The target is the rubrerythrin diiron-binding domain-containing protein from an unclassified Acidobacteriota, possibly one domain of a longer chain.

Target sequence: MGLSMDFSKLKPHDVLDLAIFAEEEAEEQYEHFATLVETGRNSELAEFFHKMAGREKRHRDQLGERRQALYPNARPNLANRAVWGIEAPYRAKAEPSMPLADAFTLALDSEKRAQEYYATALQQALESTVAELFESLRLAEVEHQRLLEAEQAKRLR

Starting binder sequence, an 85-residue minibinder: HRRSDDDRDALDRLKDSLEKQIGRKKRRLAEYKRIYREAKREFEESGDDDEEEEEDLKDEAEYLEEMEEYLRFLIAMYENALRQL

Co-folded model of the target and the binder:
């Protein structure tokens, strides 16, 4: 994590809510990149970003199911998101002419931060099904980095 | 028509993508406002002067204000792009 996050102040549902927020931000970021690439009429790359957005949506849905099952009455706290908002990729201002290399850099940074969040959270005392999900999502973020690097390499050819 | 079917399809996809992005940003802003309003209502209905809870509400309001400015900027950007099609 590029952030110094103090997990001792987070309630159990806050840990899930931050993960949900991170996956929602990732989905939104990929859909934003798909839109930008469509203005440049690159349908294949737009489809790649749509697919990545779909992967993040599935992660968000899995986390949401666990959140509802374990903590249905706990209210989310928007203040915890301020730390993510300051350093999350969505803090980068949207630019209609953003170079494609910058989009890949932002996407890779987002995936690495999500991976680091899950790795750090797994060091906490998590409910067992949350820990299992977090480990599977941590591995998925590693795979997302591989997919991004492979796609970026295709553009260099 | 002066444009090919492929060009017309690409313009339709771009228009659809822009409209979807506008909708996503509006829904996200509405969700954040709803979360904050519920938190504020619960605090006011409790009648307690919990200093930590009041500070949390202030932090949430500041986050909401920053995010509203950002999301409205994105919405305006997409709306302008849509108008130029």
């Amino acid at each position: 994590m590029g952030l110094s996050m103090d997990f001792s102040k987070l309630k159990p549902h806050d840990v899930l809510d931050l993960a949900i927020f991170a996956e929602e931000e990732a989905e939104e970021q990929y859909e934003h990149f798909a839109t930008l690439v469509e203005t440049g009429r690159n349908s294949e790359l737009a489809e790649f970003f749509h697919k990545m957005a779909g992967r993040e949506k599935r992660h968000r849905d899995q986390l949401g199911e666990r959140r509802q099952a374990l903590y249905p009455n706990a209210r989310p706290n928007l203040a915890n998101r301020a730390v993510w908002g300051i350093e999350a990729p969505y803090r980068a201002k949207a630019e209609p002419s953003m170079p494609l290399a910058d989009a890949f850099t932002l996407a890779l940074d987002s995936e690495k931060r999500a991976q680091e969040y899950y790795a750090t959270a797994l060091q906490q005392a998590l409910e067992s099904t949350v820990a299992e999900l977090f480990e599977s999502l941590r591995l998925a973020e590693v795979e997302h980095q591989r997919l991004l690097e492979a796609e970026q390499a295709k553009r260099l050819r | 028509h002066r444009r090919s079917d492929d060009d017309r399809d690409a313009l339709d996809r771009l228009k659809d993508s822009l409209e979807k992005q506008i909708g996503r940003k509006k829904r996200r802003l509405a969700e954040y406002k709803r979360i904050y309003r519920e938190a504020k209502r619960e605090f006011e209905e409790s009648g307690d002067d919990d200093e930590e809870e009041e500070e949390d509400l202030k932090d949430e309001a500041e986050y909401l204000e920053e995010m509203e400015e950002y999301l409205r900027f994105l919405i305006a950007m997409y709306e302008n792009a849509l108008r130029q099609l």

Every structure and every binding outcome below was computed; nothing here has been tested in the laboratory.

The site on the target was made mostly of helix surface, with a few loops at its edge. One part was rich in acid, with E24, E27, E28, E31 and E38. Another was basic, with R41, R75, R81 and R91. Between them lay smaller or greasier residues such as T35, P76, L78 and A79. The binder met this surface with two helices. Helix 1 ran along the acidic stretch and reached L78 and R75, while helix 2 covered L78, A79 and the area around R91. Each step below made one change to the parent sequence, meaning the best design up to that point.

The first step was E60K, on helix 2. E60 formed a salt bridge with the target's R75 and lay against N77, L78 and A79. Adding E60K to the binder was predicted to make binding much weaker, so the parent sequence stayed as it was. With K60, the modelling no longer settled on a reliable way for the two proteins to dock. The likely reason is charge: lysine is positive, as R75 is, so an attraction probably became a repulsion.

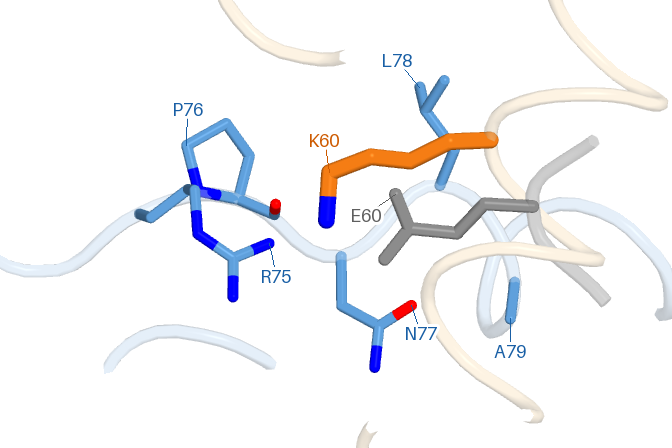
Close-up of E60K, with the old side chain in gray, the new one in orange and the target's R75, P76, N77, L78 and A79 in blue. In every panel, a dashed line is a polar contact in that particular model; a bond that most other predictions lack is treated as absent in the text.

The next step was Y78L, near the far end of helix 2. Y78 hydrogen-bonded to the target's H32 and rested against T35. The Y78L variant looked, by prediction, like a worse binder than the parent sequence, and it was dropped. L78 held no lasting contact with the target, and although the binder's L14 now met T35, R13 lost its hydrogen bond to S43. Leucine has no polar group in its side chain, so it could not have replaced the bond to H32.

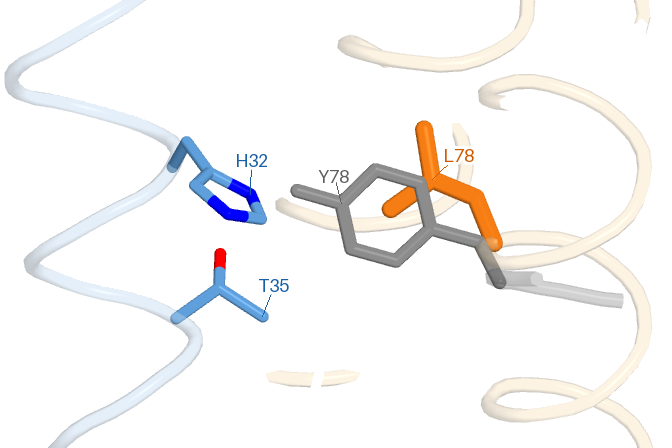
Close-up of Y78L beside the target's H32 and T35.

S17Y came next, in the middle of helix 1, where S17 hydrogen-bonded to the target's T35. S17Y, when placed in the parent sequence, was predicted to shift binding unfavorably, and S17 was kept. Y17 actually touched more of the target: it hydrogen-bonded to T35 and to the backbone of E31 and T35, and lay against E31, A34, T35 and H50. But R13 lost its bond to S43, and Q21 its bond to the backbone of E31. Tyrosine is far larger than serine, and its bulk may have disturbed these neighbors.

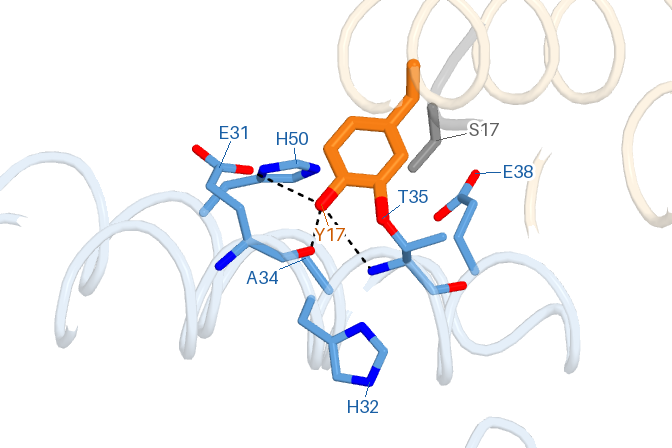
Close-up of S17Y, with the target's E31, H32, A34, T35, E38 and H50.

D7P changed a residue near the start of helix 1, where D7 made a salt bridge with the target's R41. The predicted binding outcome for D7P, with the parent sequence as the point of comparison, was a wash, so D7 remained. P7 had no lasting contact, as expected of a side chain without charge. A salt bridge between the binder's R28 and E24 also disappeared, as did the contact of M77 with P96. The bridge from D7 seems to have contributed little on its own.

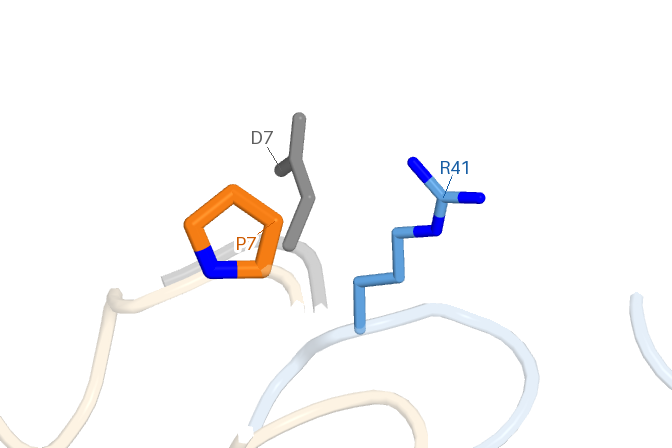
Close-up of D7P near the target's R41.

One turn further along helix 1, A10H replaced a small alanine that only grazed the target's R41. Adding A10H to the binder was predicted to make binding tighter, and the change was carried forward into the parent sequence. H10 hydrogen-bonded to both the side chain and the backbone of E38, and lay against E38 and R41. R13 now also met E38, and S17 met T35. Histidine probably suited this spot because it offers a polar ring to an acidic neighbor, where alanine offers almost nothing.

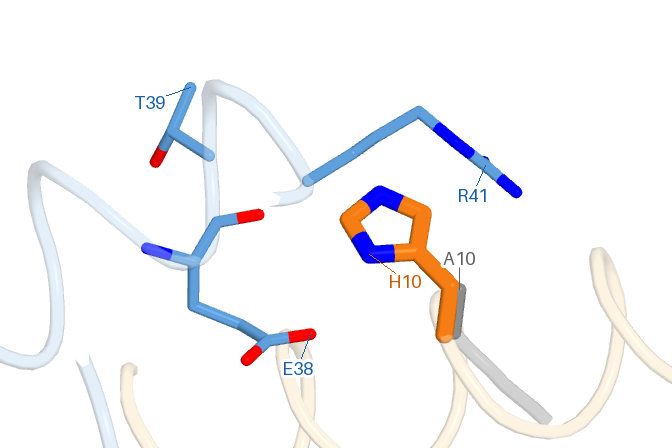
Close-up of A10H, with the target's E38, T39 and R41.

S17N returned to the middle of helix 1, where S17 hydrogen-bonded to T35 and rested against it. The S17N variant looked, by prediction, like neither a better nor a worse binder than the parent sequence, which kept its serine. N17 still lay against T35 but lost the hydrogen bond. Elsewhere, F73 gained contact with R91, while L14 lost E38 and E60 lost A79. Asparagine is also polar and fairly small, which may be why the swap was tolerated.

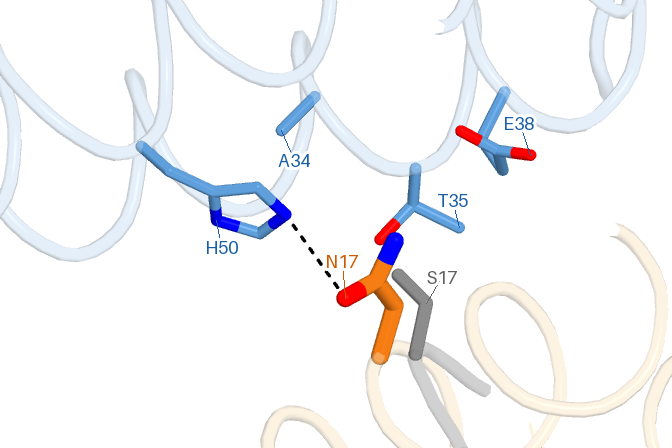
Close-up of S17N, with the target's A34, T35, E38 and H50.

R24S tested a helix 1 position facing the acidic stretch. In the parent sequence, R24 made only slight contact with the target's E28 and E31. R24S, when placed in the parent sequence, was predicted to leave binding where it was, and R24 was retained. S24 formed a hydrogen bond to E28. Serine has no charge to offer these acids, but the arginine had been making little use of its own.

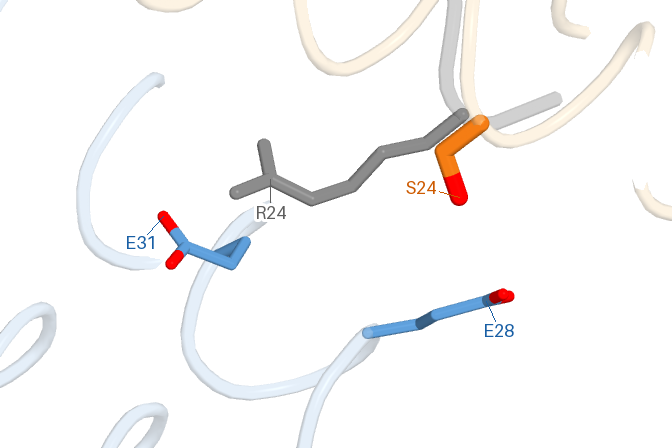
Close-up of R24S beside the target's E28 and E31.

I35V trimmed a greasy side chain further along helix 1, where I35 lay against the target's P76 and L78. The predicted binding outcome for I35V, with the parent sequence as the point of comparison, was a loss, and I35 stayed. V35 still touched both residues, but on helix 2 Y63 came away from L78 and Y70 from Y90. Valine is slightly smaller than isoleucine, so it may have filled this greasy patch less well.

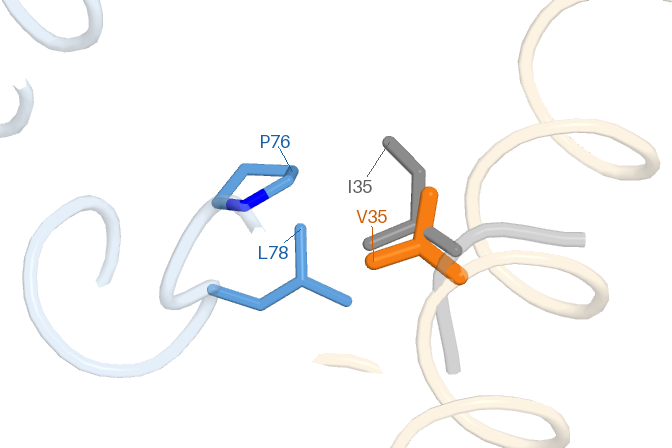
Close-up of I35V against the target's P76 and L78.

Y70W exchanged one aromatic residue for another on helix 2. Y70 lay against the target's Y90 and R91 and hydrogen-bonded to the backbone of R91. Adding Y70W to the binder was predicted to make binding no different, so the tyrosine remained. W70 kept to Y90 and R91 and added A94, but the hydrogen bond was gone. Wider contact from the larger ring may have offset that loss.

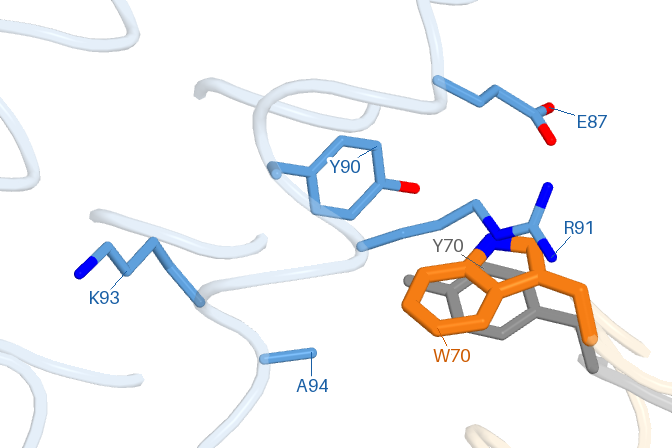
Close-up of Y70W, with the target's E87, Y90, R91, K93 and A94.

I35E put a charged residue where I35 met P76 and L78. The I35E variant looked, by prediction, like a worse binder than the parent sequence, and I35 was kept. E35 formed a salt bridge with the target's R81, and R24 formed one with E28, but the contacts with P76 and L78 were lost, along with that of Y70 with Y90. A charged side chain is a poor substitute for a greasy one against proline and leucine, and the new bridges evidently did not make up the difference.

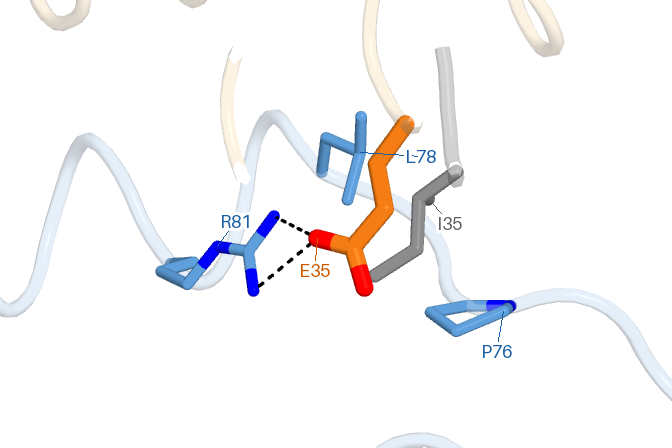
Close-up of I35E, with the target's P76, L78 and R81.

A39I enlarged a small residue one turn further along helix 1, where A39 rested against the target's R75. A39I, when placed in the parent sequence, was predicted to shift binding unfavorably, and the alanine stayed. I39 held no lasting contact, and nearby Y32 lost L78 while I35 lost P76. R13 also lost E38. Isoleucine is much bulkier than alanine, and there may not have been room for it.

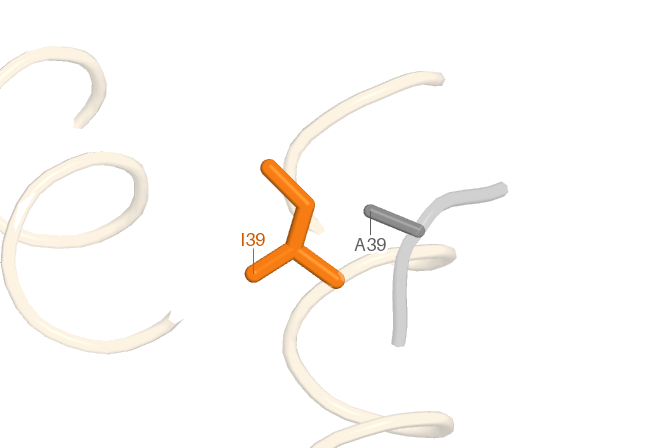
Close-up of A39I, where no target residue lies close enough to be drawn.

F73H changed a helix 2 residue that lay against the target's A94. The predicted binding outcome for F73H, with the parent sequence as the point of comparison, was a wash, so F73 remained. H73 kept no lasting contact. Histidine is more polar than phenylalanine and so less suited to alanine, but the contact it gave up was a small one.

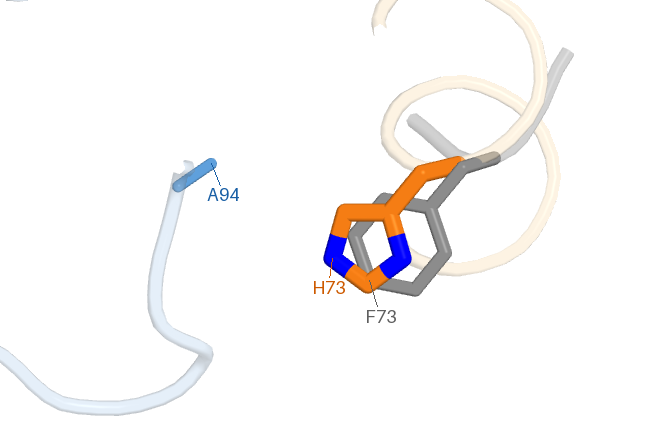
Close-up of F73H near the target's A94.

Y70L removed the aromatic ring at position 70, which met Y90 and R91 and hydrogen-bonded to the backbone of R91. Adding Y70L to the binder was predicted to make binding no different, and Y70 was retained. L70 only brushed the target's E87, though L74, one turn along, now lay against Y90. That greasy contact may have covered part of what the tyrosine gave up.

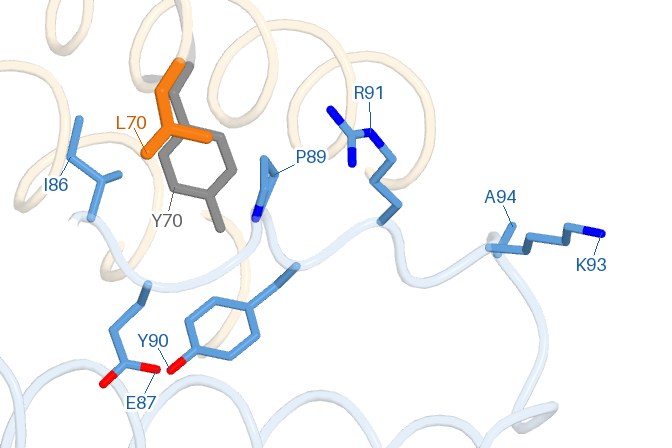
Close-up of Y70L, with the target's I86, E87, P89, Y90, R91, K93 and A94.

H10Y revisited position 10, where H10 hydrogen-bonded to the side chain and backbone of E38 and lay against E38 and R41. The H10Y variant looked, by prediction, like neither a better nor a worse binder than the parent sequence, which kept its histidine. Y10 stayed against both residues and hydrogen-bonded to the backbone of E38 and T39, but no longer to the side chain of E38. Tyrosine is also a ring with a polar group, which probably explains the even result.

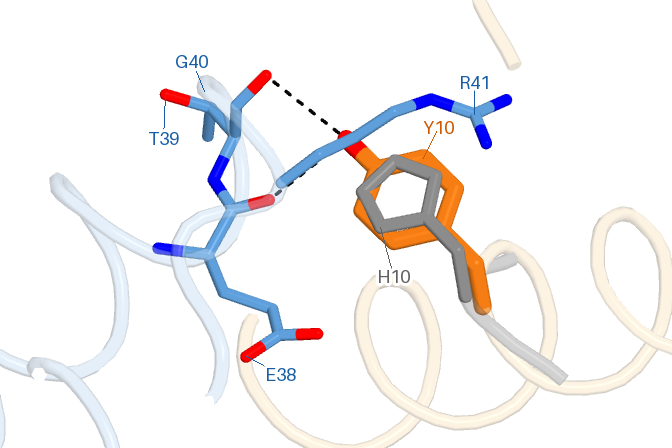
Close-up of H10Y, with the target's E38, T39, G40 and R41.

D7E lengthened the acid that formed a salt bridge with R41. D7E, when placed in the parent sequence, was predicted to leave binding where it was, and D7 stayed. E7 made the same salt bridge, as might be expected when the charge is unchanged.

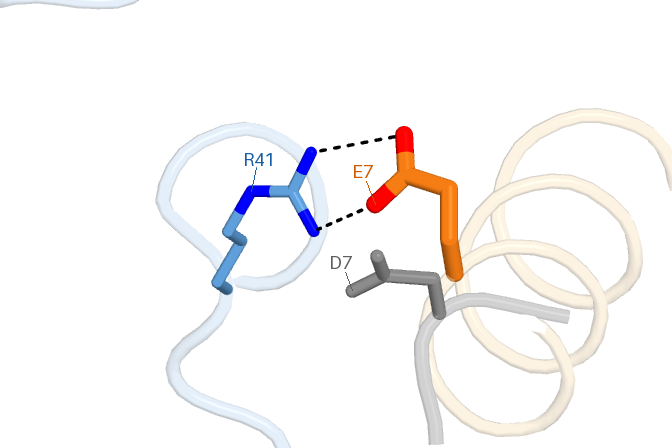
Close-up of D7E beside the target's R41.

Q21H changed a helix 1 residue that lay against the target's E31 and hydrogen-bonded to its backbone. The predicted binding outcome for Q21H, with the parent sequence as the point of comparison, was a gain, and the change was carried forward. H21 still lay against E31 but lost the hydrogen bond, and R13 lost its contact with E38. The listed contacts therefore do not explain the improvement.

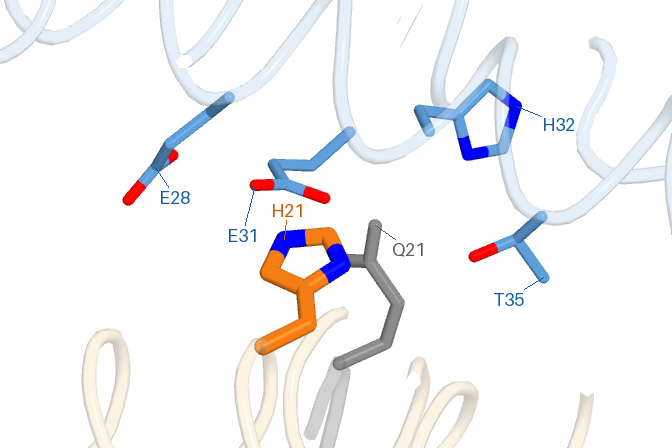
Close-up of Q21H, with the target's E28, E31, H32 and T35.

D59F placed a large greasy ring on helix 2, where D59 had only slight contact with the target's A79. Adding D59F to the binder was predicted to make binding weaker, and D59 was kept. F59 merely grazed A82, while neighboring E60 gained a hydrogen bond to the backbone of A79. The contacts explain little here, though a greasy side chain that finds so little to cover is rarely helpful.

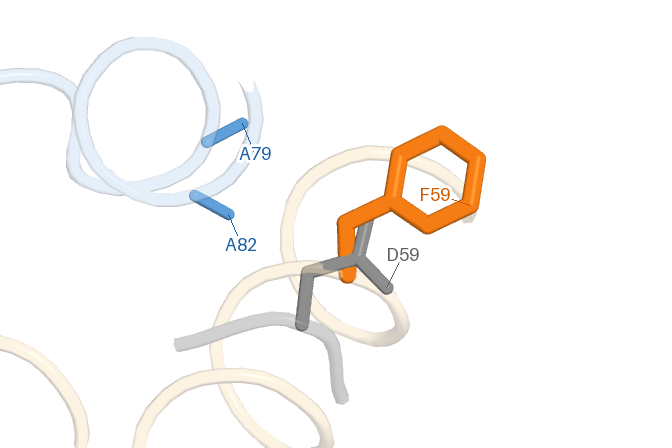
Close-up of D59F, with the target's A79 and A82.

The best design overall was therefore the starting binder with A10H and Q21H, predicted to bind far better than the start.

Final binder sequence: HRRSDDDRDHLDRLKDSLEKHIGRKKRRLAEYKRIYREAKREFEESGDDDEEEEEDLKDEAEYLEEMEEYLRFLIAMYENALRQL

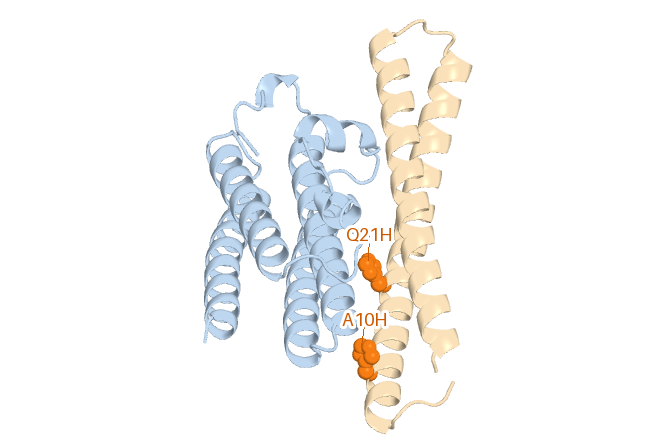
The whole final complex, with the target in pale blue, the binder in pale orange and the side chains that differ from the start as orange spheres.

The predictions favor a binder whose helix 1 carries much of the interface. At position 10, facing E38 and R41, they favor a polar ring: histidine improved on alanine, and tyrosine matched histidine. At position 21, beside E31, they favor histidine over glutamine, for reasons the contacts leave open. Position 17, near T35, accepted small polar residues but not tyrosine. Position 35 called for isoleucine against P76 and L78, since both a smaller greasy residue and an acid did worse. Position 39, by R75, favored alanine over bulkier isoleucine.

On helix 2, the clearest warning is to avoid a positive charge at position 60, close to R75. Phenylalanine at position 59 was also unfavorable. Tyrosine was preferred to leucine at position 78, though this was tested only in the starting design. Positions 7, 24, 70 and 73 tolerated every change tried, so their individual contacts seem to matter less. More contacts did not always mean a better prediction: Y17 gained several and still fared worse.